Interviewer: A tyrosine stands out on one helix of our target, the QacR C-terminal domain-containing transcription regulator from Pelotomaculum, with acidic residues close by. The target sequence is: MFLYLEEQTFTEWWEQLDKIFSHCESVTEKLYAYGDFISGIERPLNSAEREFIGKVGTDSEAGKKFVAIVNKSFENIKKFISEGIASGECRNENLFELSFIISCFYSGLSRYSSYMMDKEASKVLYRKATTLLLHGISPRSGT

The starting nanobody is: DVQLQASGGGSVQAGGSLRLSCVASQNILDFILMGWYRQVPGSQRERVALIAFDFTKYAGSVEGRFTISRDNAKNSIYLQMNNLKPEDSAVYYCRALTEDSYWGQGTQVTVSS

This is the structural model for those sequences.
């Protein structure tokens, strides 16, 4: 039951994100859209996720299925980051490492912002964070 | 339902300046981002400038001559266009991105030699 609900939730989120992305013209726009989307969602399964992994461990059959579900989100992020590398919008770096760092960046915000701030303050925080990220991953002229 | 009203177009001689304005029907802080686009008849619409929070980006052909800015109190963005050239002649559109993309009606800019 938990793994089915978790997979359905991630699928629904990425379906919504894909609709928003269809209006985006660049990775810059996709990153701002992603940050805004994540800042506005509630994750009623967050504590259930932690409890589930704590009970089963990542090496069990159930734990491996959970990791596979989370990896689909990572693959989606990697897909649009690869577009940014190909277009020259992002630095030409190791795609896996860049995408992993970006995934962890937003996941860290998502984990702690839900405890510490309201929805409107969270949206501002994510926009600031996206700006910092873009300054770090964009090609720099003359330097 | 977002409505955008672009204005400030007109005719100017080469080397001149214009300032375009775009007023939104709602708080522009609610938008993911906004931008200015232009279109010459028979061509695709091209992005001229983008503003997202404090991040700005420009097309290479206008960088150093055009400046995008915003005024949150007036729910507006602006495009200051300096040192205009005949190739800048186009219909200029403003855009706002939310869950969907919303477009203003165009304002004509005509730069004569």

How does it meet that tyrosine?

Designer: The structures and binding effects here all come from prediction, with nothing measured at the bench. Numbering runs sequentially along each chain, without an antibody scheme. The nanobody's I32, A52 and F55 surround that tyrosine, the target's Y32. Its CDR1 backbone hydrogen-bonds to the target's R127, while its R47 and R95 form salt bridges with the target's E29.

Interviewer: Swaps are always in the nanobody, and each variant is compared with the reference, the best design so far. What does E99P do?

Designer: E99, in CDR3, only grazes the target's I20 and H23. The swap is predicted to diminish binding sharply, and no reliable bound arrangement emerges. With so little contact to lose, proline may be forcing the loop into an unsuitable shape.

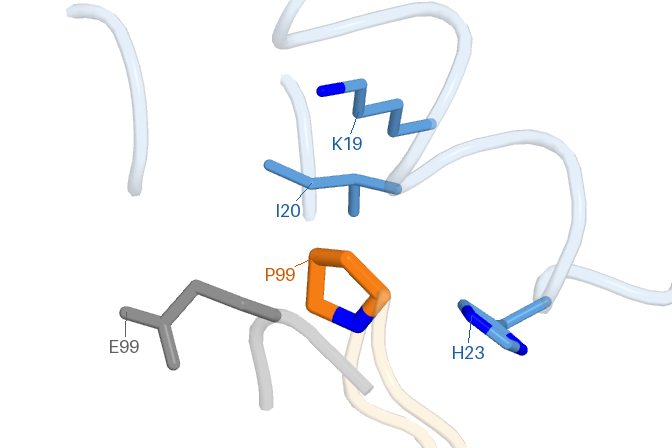
E99P is overlaid on the reference pose near the target's K19, I20 and H23, with the old side chain gray, the new one orange and target residues blue. Only one of the repeated predictions is pictured each time, with dashes for its possible hydrogen bonds; a bond that most other predictions lack is treated as absent in the text.

Interviewer: What about L33S/K57E/D100E?

Designer: L33 in CDR1 lies against the target's E29, K57 in CDR2 brushes T28 and E89, and D100 in CDR3 hydrogen-bonds to H23. The combination is computed to be highly favorable and becomes the reference. S33 now hydrogen-bonds to E29, and E57 to T28, although E57 sits near the like-charged E89. E100 keeps only packing on H23, and the nanobody's R47 loses its salt bridge. A hydroxyl plausibly suits a carboxylate neighbor better than leucine does, but the credit cannot be divided.

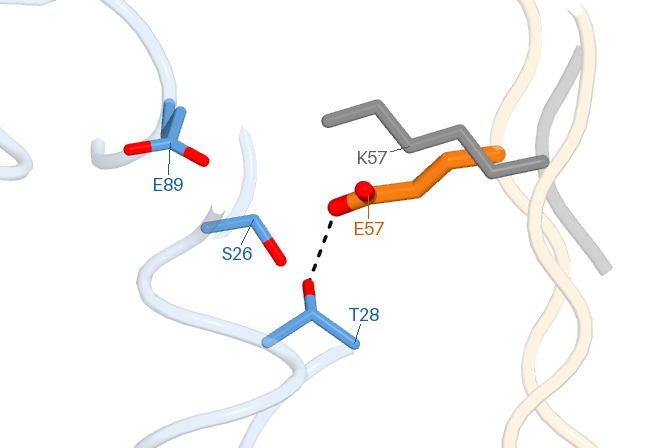
K57E is shown with the target's S26, T28 and E89.

Interviewer: How does F55Y/L97Y fare?

Designer: In this reference, F55 of CDR2 rests against the target's T28, Y32, L134 and H135, and L97 of CDR3 against H23, C24 and E29. The pair is expected to hurt badly, leaving no trustworthy model of the complex. Both side chains grow and gain a hydroxyl, so either could crowd its surroundings.

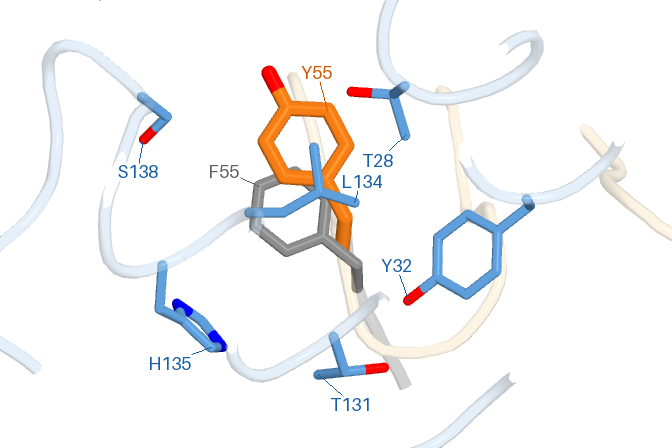
F55Y is overlaid on the reference pose near the target's Y32, L134 and H135.

Interviewer: And S33D/F55Y?

Designer: S33 hydrogen-bonds to the target's E29, and F55 has the neighbors just described. This is computed to be very unfavorable, again without a dependable pose. Aspartate would set a negative charge against E29, a likely source of repulsion. F55Y is common to both setbacks, but never appears alone.

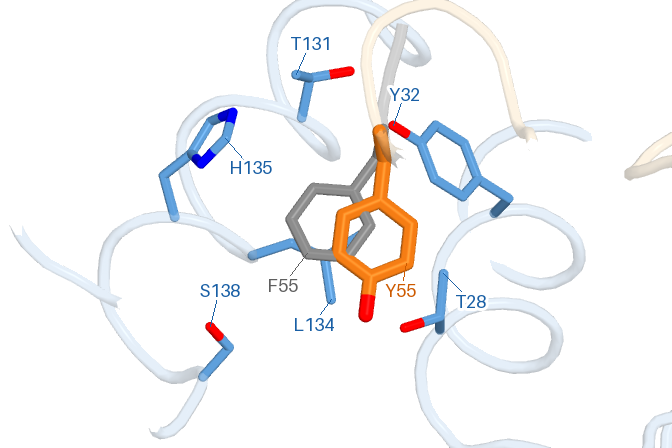
F55Y is superimposed on the reference pose beside the target's T28, Y32 and T131.

Interviewer: What happens with F53Y?

Designer: F53, in CDR2, touches the target's Y32, R127 and K128. The swap is predicted to boost binding, and the reference now includes it. Y53 keeps the same partners, so the contacts don't explain the gain. Perhaps a ring with a polar tip is more comfortable beside those basic side chains.

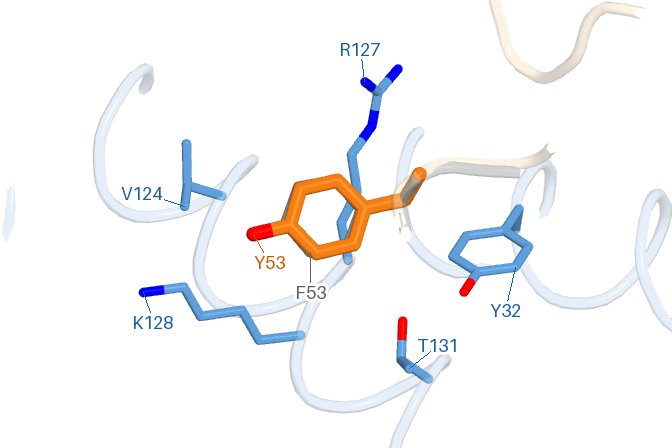
F53Y is shown among the target's Y32, R127 and K128.

Interviewer: Take L50F/R95V.

Designer: L50 in CDR2 covers the target's T28 and E29. R95 in CDR3 forms a salt bridge with E29 and hydrogen-bonds to the backbone of H23. Changing both is expected to hurt. F50 retains only T28, V95 makes no lasting contact, and the nanobody's I32 and A52 lose interactions with Y32. Its R47 regains a salt bridge to E29, apparently without compensating. Losing the long, charged arginine is a plausible cause, though L50F may contribute.

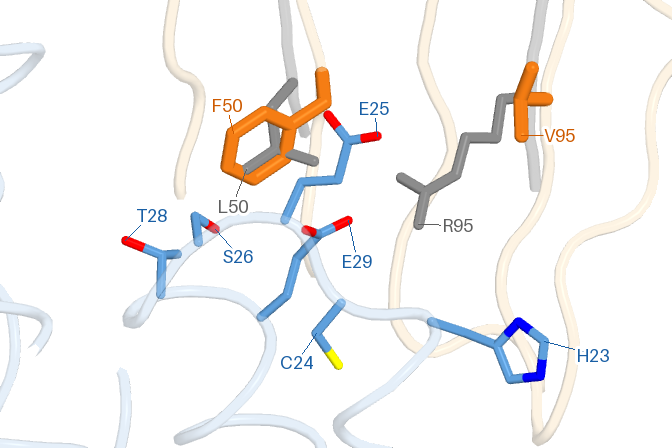
L50F and R95V are shown near the target's H23, T28 and E29.

Interviewer: What does A52P do?

Designer: A52, in CDR2, sits against the target's Y32 and hydrogen-bonds to it through the backbone. Predicted binding is essentially unchanged, so the reference stays. Proline loses that bond but touches T28 and E29 as well as Y32, and the nanobody's E57 gains a hydrogen bond to S26. The gains and losses may cancel.

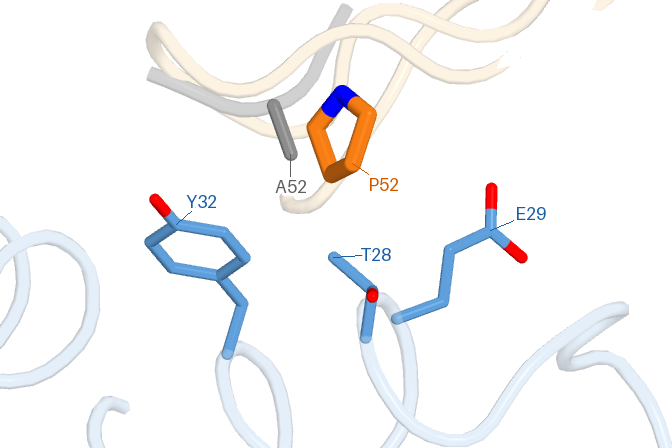
A52P is shown with the target's T28, E29 and Y32.

Interviewer: And A52V, at the same spot?

Designer: Replacing that same alanine against Y32 with valine is computed to be unfavorable. V52 has the partners proline had and also lacks the backbone bond, so that loss alone is a poor explanation. Here CDR1 shifts too: I32 leaves the target's Y32, and a backbone bond to R127 passes from F31 to D30. The branched side chain may nudge the neighboring loop aside.

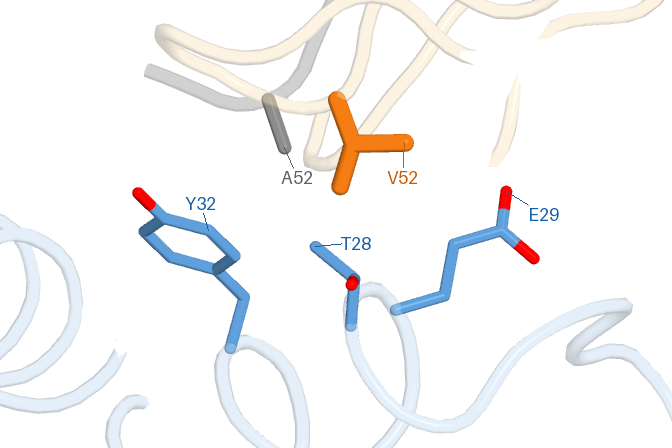
A52V is shown beside the target's T28, E29 and Y32.

Interviewer: How about S33L/F55M/E57D?

Designer: S33 and E57 hydrogen-bond to the target's E29 and T28 respectively, while F55 lies against T28, Y32, L134 and H135. Together the swaps are predicted to diminish binding greatly. L33 touches E29 without a hydrogen bond, M55 merely skims T131, and D57 has no persistent partner, perhaps being too short. The nanobody's L50 and Y53 lose packing too, so the damage seems spread across the interface.

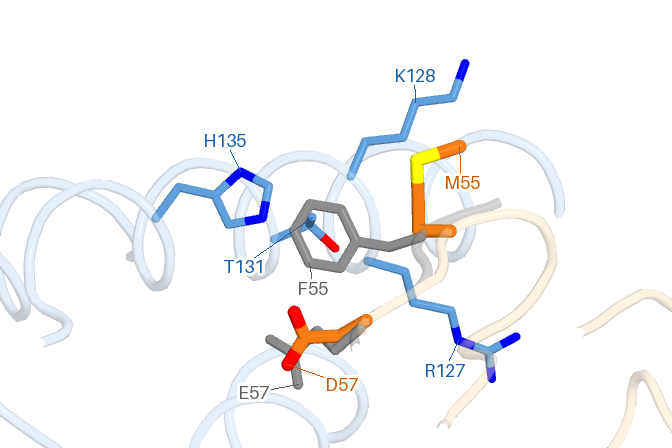
F55M and E57D are shown near the target's T131 and H135, with the reference overlaid on the variant's pose.

Interviewer: What of S33L/A52S/E99K?

Designer: S33 bonds to the target's E29, A52 to Y32, and E99 now rests on I20. This variant is expected to hurt. Each new residue keeps its neighbor, but the hydrogen bonds at 33 and 52 disappear, and the nanobody's L50 comes off T28 and E29. Those losses are likelier causes than the charge reversal at 99, though none is isolated.

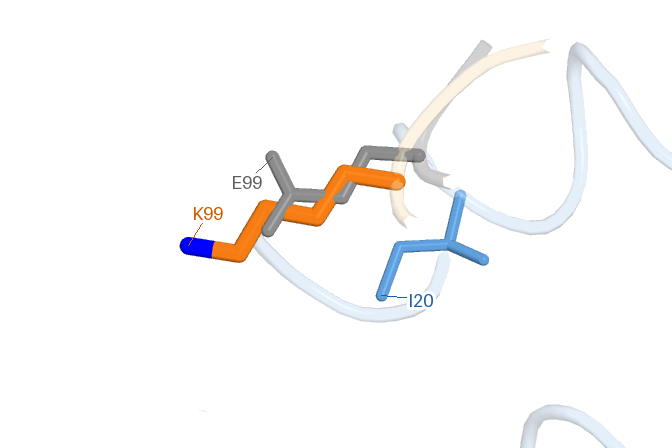
E99K is shown next to the target's I20.

Interviewer: Consider S33L/Y53W/R95G.

Designer: S33 and R95 both engage the target's E29, and Y53 touches Y32, R127 and K128. The result is computed to be strongly unfavorable, with no credible docked structure. Stripping E29 of both its hydroxyl partner and its countercharge could be enough, so this says little about tryptophan at 53.

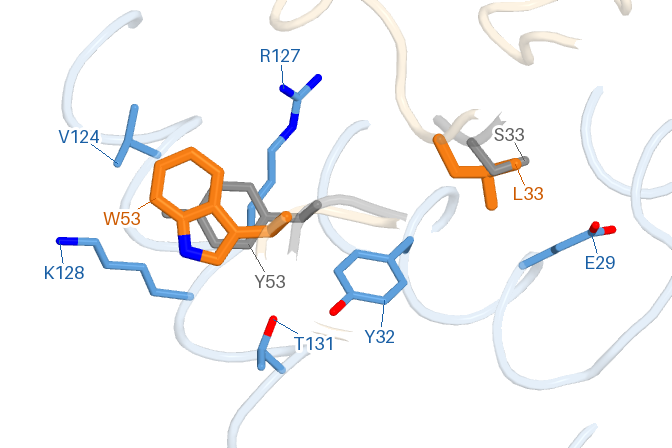
Y53W and S33L are shown with the target's E29, Y32, R127 and K128.

Interviewer: Where does F55S/E100Q land?

Designer: F55 spans the target's T28, Y32, L134 and H135, and E100 leans on H23. The pair is expected to make little difference, and the reference stands. S55 gives up the broad contact but touches and hydrogen-bonds to Y32, which may compensate. Q100 still meets H23, suggesting that a charge there is dispensable.

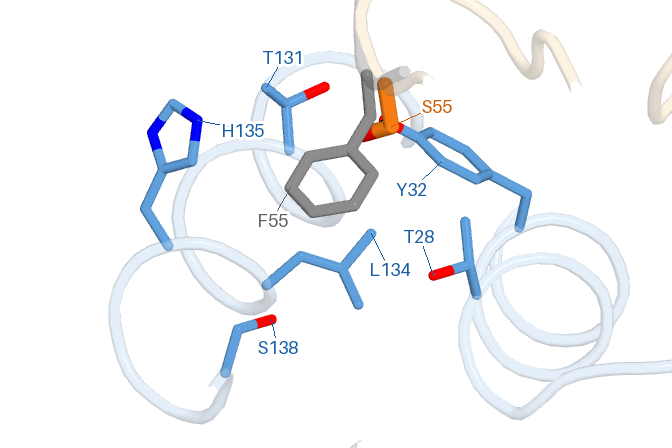
F55S is shown near the target's Y32, L134 and H135.

Interviewer: What about L29Q/I32M/S33N, all in CDR1?

Designer: The backbone of L29 bonds to the target's R127, I32 contacts Y32 and A33, and S33 bonds to E29. A steep drop in binding is predicted, and the complex cannot be placed with confidence. Glutamine could in principle keep a backbone bond, so altered loop shape or fit is a reasonable suspect, but the responsible swap is unknown.

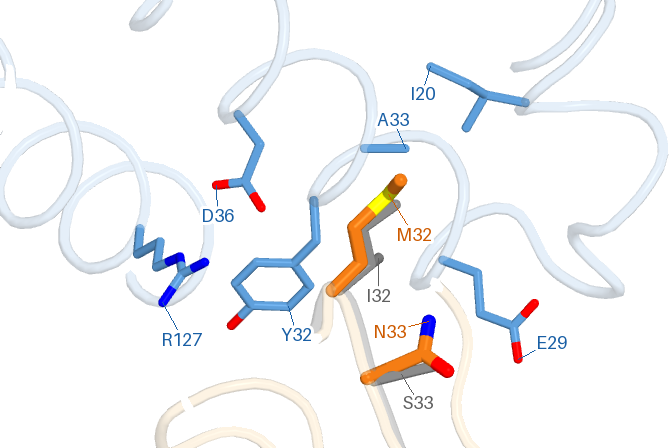
I32M and S33N are shown with the target's E29, Y32 and A33.

Interviewer: And A52Y/E57T/E99H?

Designer: A52 nestles against the target's Y32, E57 bonds to T28, and E99 touches I20. These swaps are expected to hurt severely, and no convincing pose results. If valine already strains position 52, tyrosine probably lacks room, although threonine at 57 may also fall short of T28.

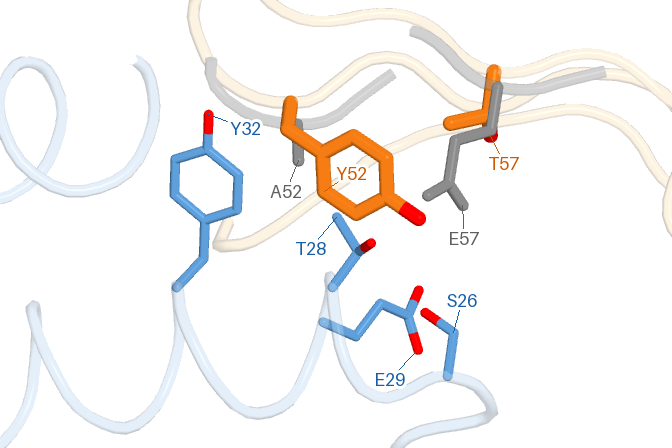
A52Y and E57T are shown near the target's T28, E29 and Y32.

Interviewer: How does A52Y/D54V/R95H compare with the reference?

Designer: Besides A52 on the target's Y32, this alters D54 in CDR2, which grazes Y32 and T131, and R95, which holds E29 and the H23 backbone. It is computed to be far less favorable, with no settled binding mode. Crowding at 52 is again plausible, and histidine, shorter and mostly uncharged, is unlikely to replace arginine's salt bridge.

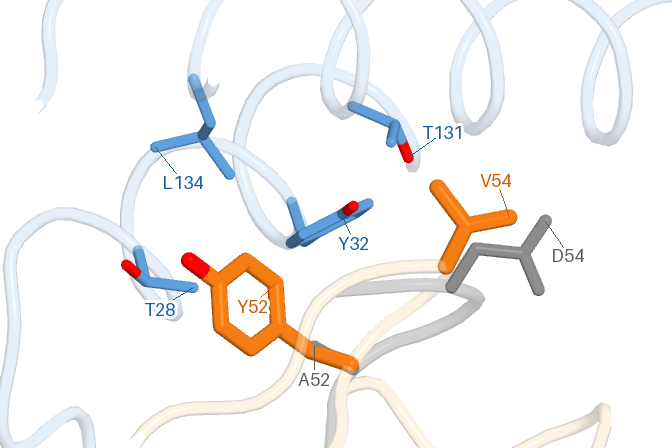
A52Y and D54V are overlaid on the reference pose near the target's T28, Y32 and T131.

Interviewer: What does F55W/T98G do?

Designer: F55 lies on the target's T28, Y32, L134 and H135, while T98 in CDR3 hardly reaches I20. The pair is predicted to boost binding and becomes the reference. W55 keeps Y32, L134 and H135 and trades T28 for S138. G98 remains marginal, and the nanobody's E57 is no longer close to the like-charged E89. The broader ring may fit this patch better, but glycine could also be relaxing CDR3.

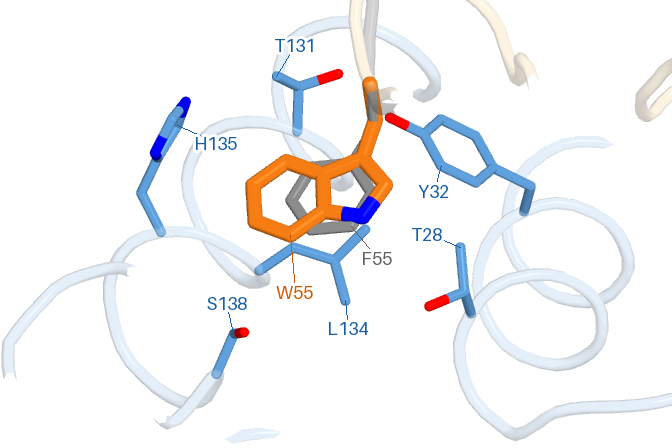
F55W is shown among the target's Y32, L134, H135 and S138.

Interviewer: And W55G?

Designer: W55 covers the target's Y32, L134, H135 and S138. Removing its side chain is expected to hurt greatly, and the prediction finds no reliable pose. Glycine offers neither a ring's packing nor the hydrogen bond serine made, and it may loosen CDR2 as well.

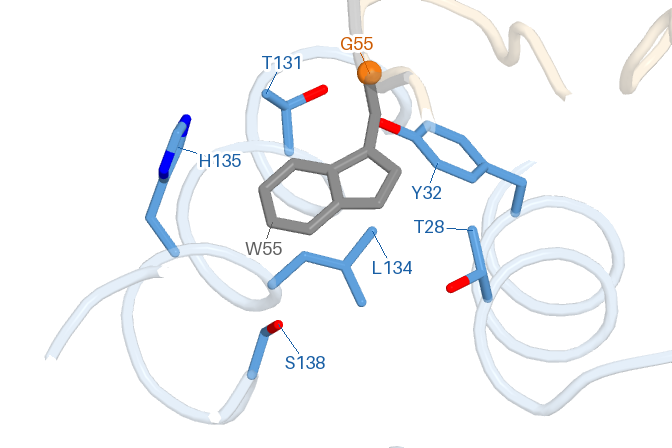
W55G is overlaid on the reference pose beside the target's Y32, L134, H135 and S138.

Interviewer: Which design is best overall?

Designer: The one carrying L33S/F53Y/F55W/K57E/T98G/D100E. It has a confidently modelled interface and is predicted to bind far better than the start. Its sequence is: DVQLQASGGGSVQAGGSLRLSCVASQNILDFISMGWYRQVPGSQRERVALIAYDWTEYAGSVEGRFTISRDNAKNSIYLQMNNLKPEDSAVYYCRALGEESYWGQGTQVTVSS

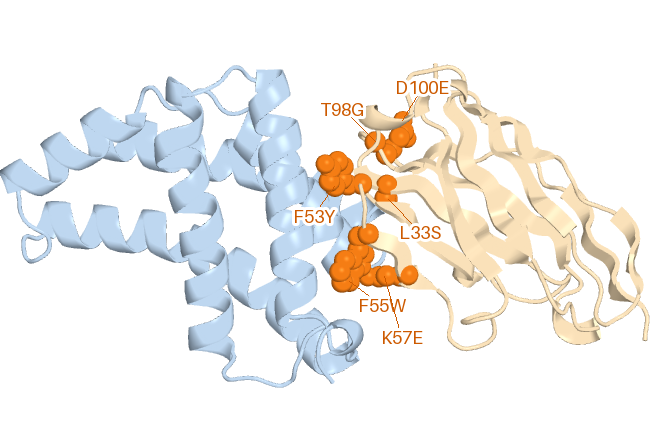
The final complex has the target in pale blue, the nanobody in pale orange and the side chains that differ from the start as orange spheres.

Interviewer: So what does this target want from a binder?

Designer: The predictions favor close packing around the target's Y32 and polar partners for its E29. Around Y32, that means the nanobody's I32, a compact alanine or proline at 52, a tyrosine at 53 reaching R127 and K128, and a tryptophan at 55 extending to L134, H135 and S138. Serine is tolerated at 55 alongside E100Q. For E29, they favor a small hydroxyl at 33 and an arginine at 95, with glutamate at 57 bonding to neighboring T28, though this evidence comes from combined swaps. Leucines at 50 and 97 and the CDR1 backbone bonds to R127 complete the main contacts.

On single swaps, the predictions argue against valine at 52, glycine at 55 and proline at 99. Less directly, they discourage a large ring at 52, tyrosine at 55, an acid at 33 facing E29, and giving up R95.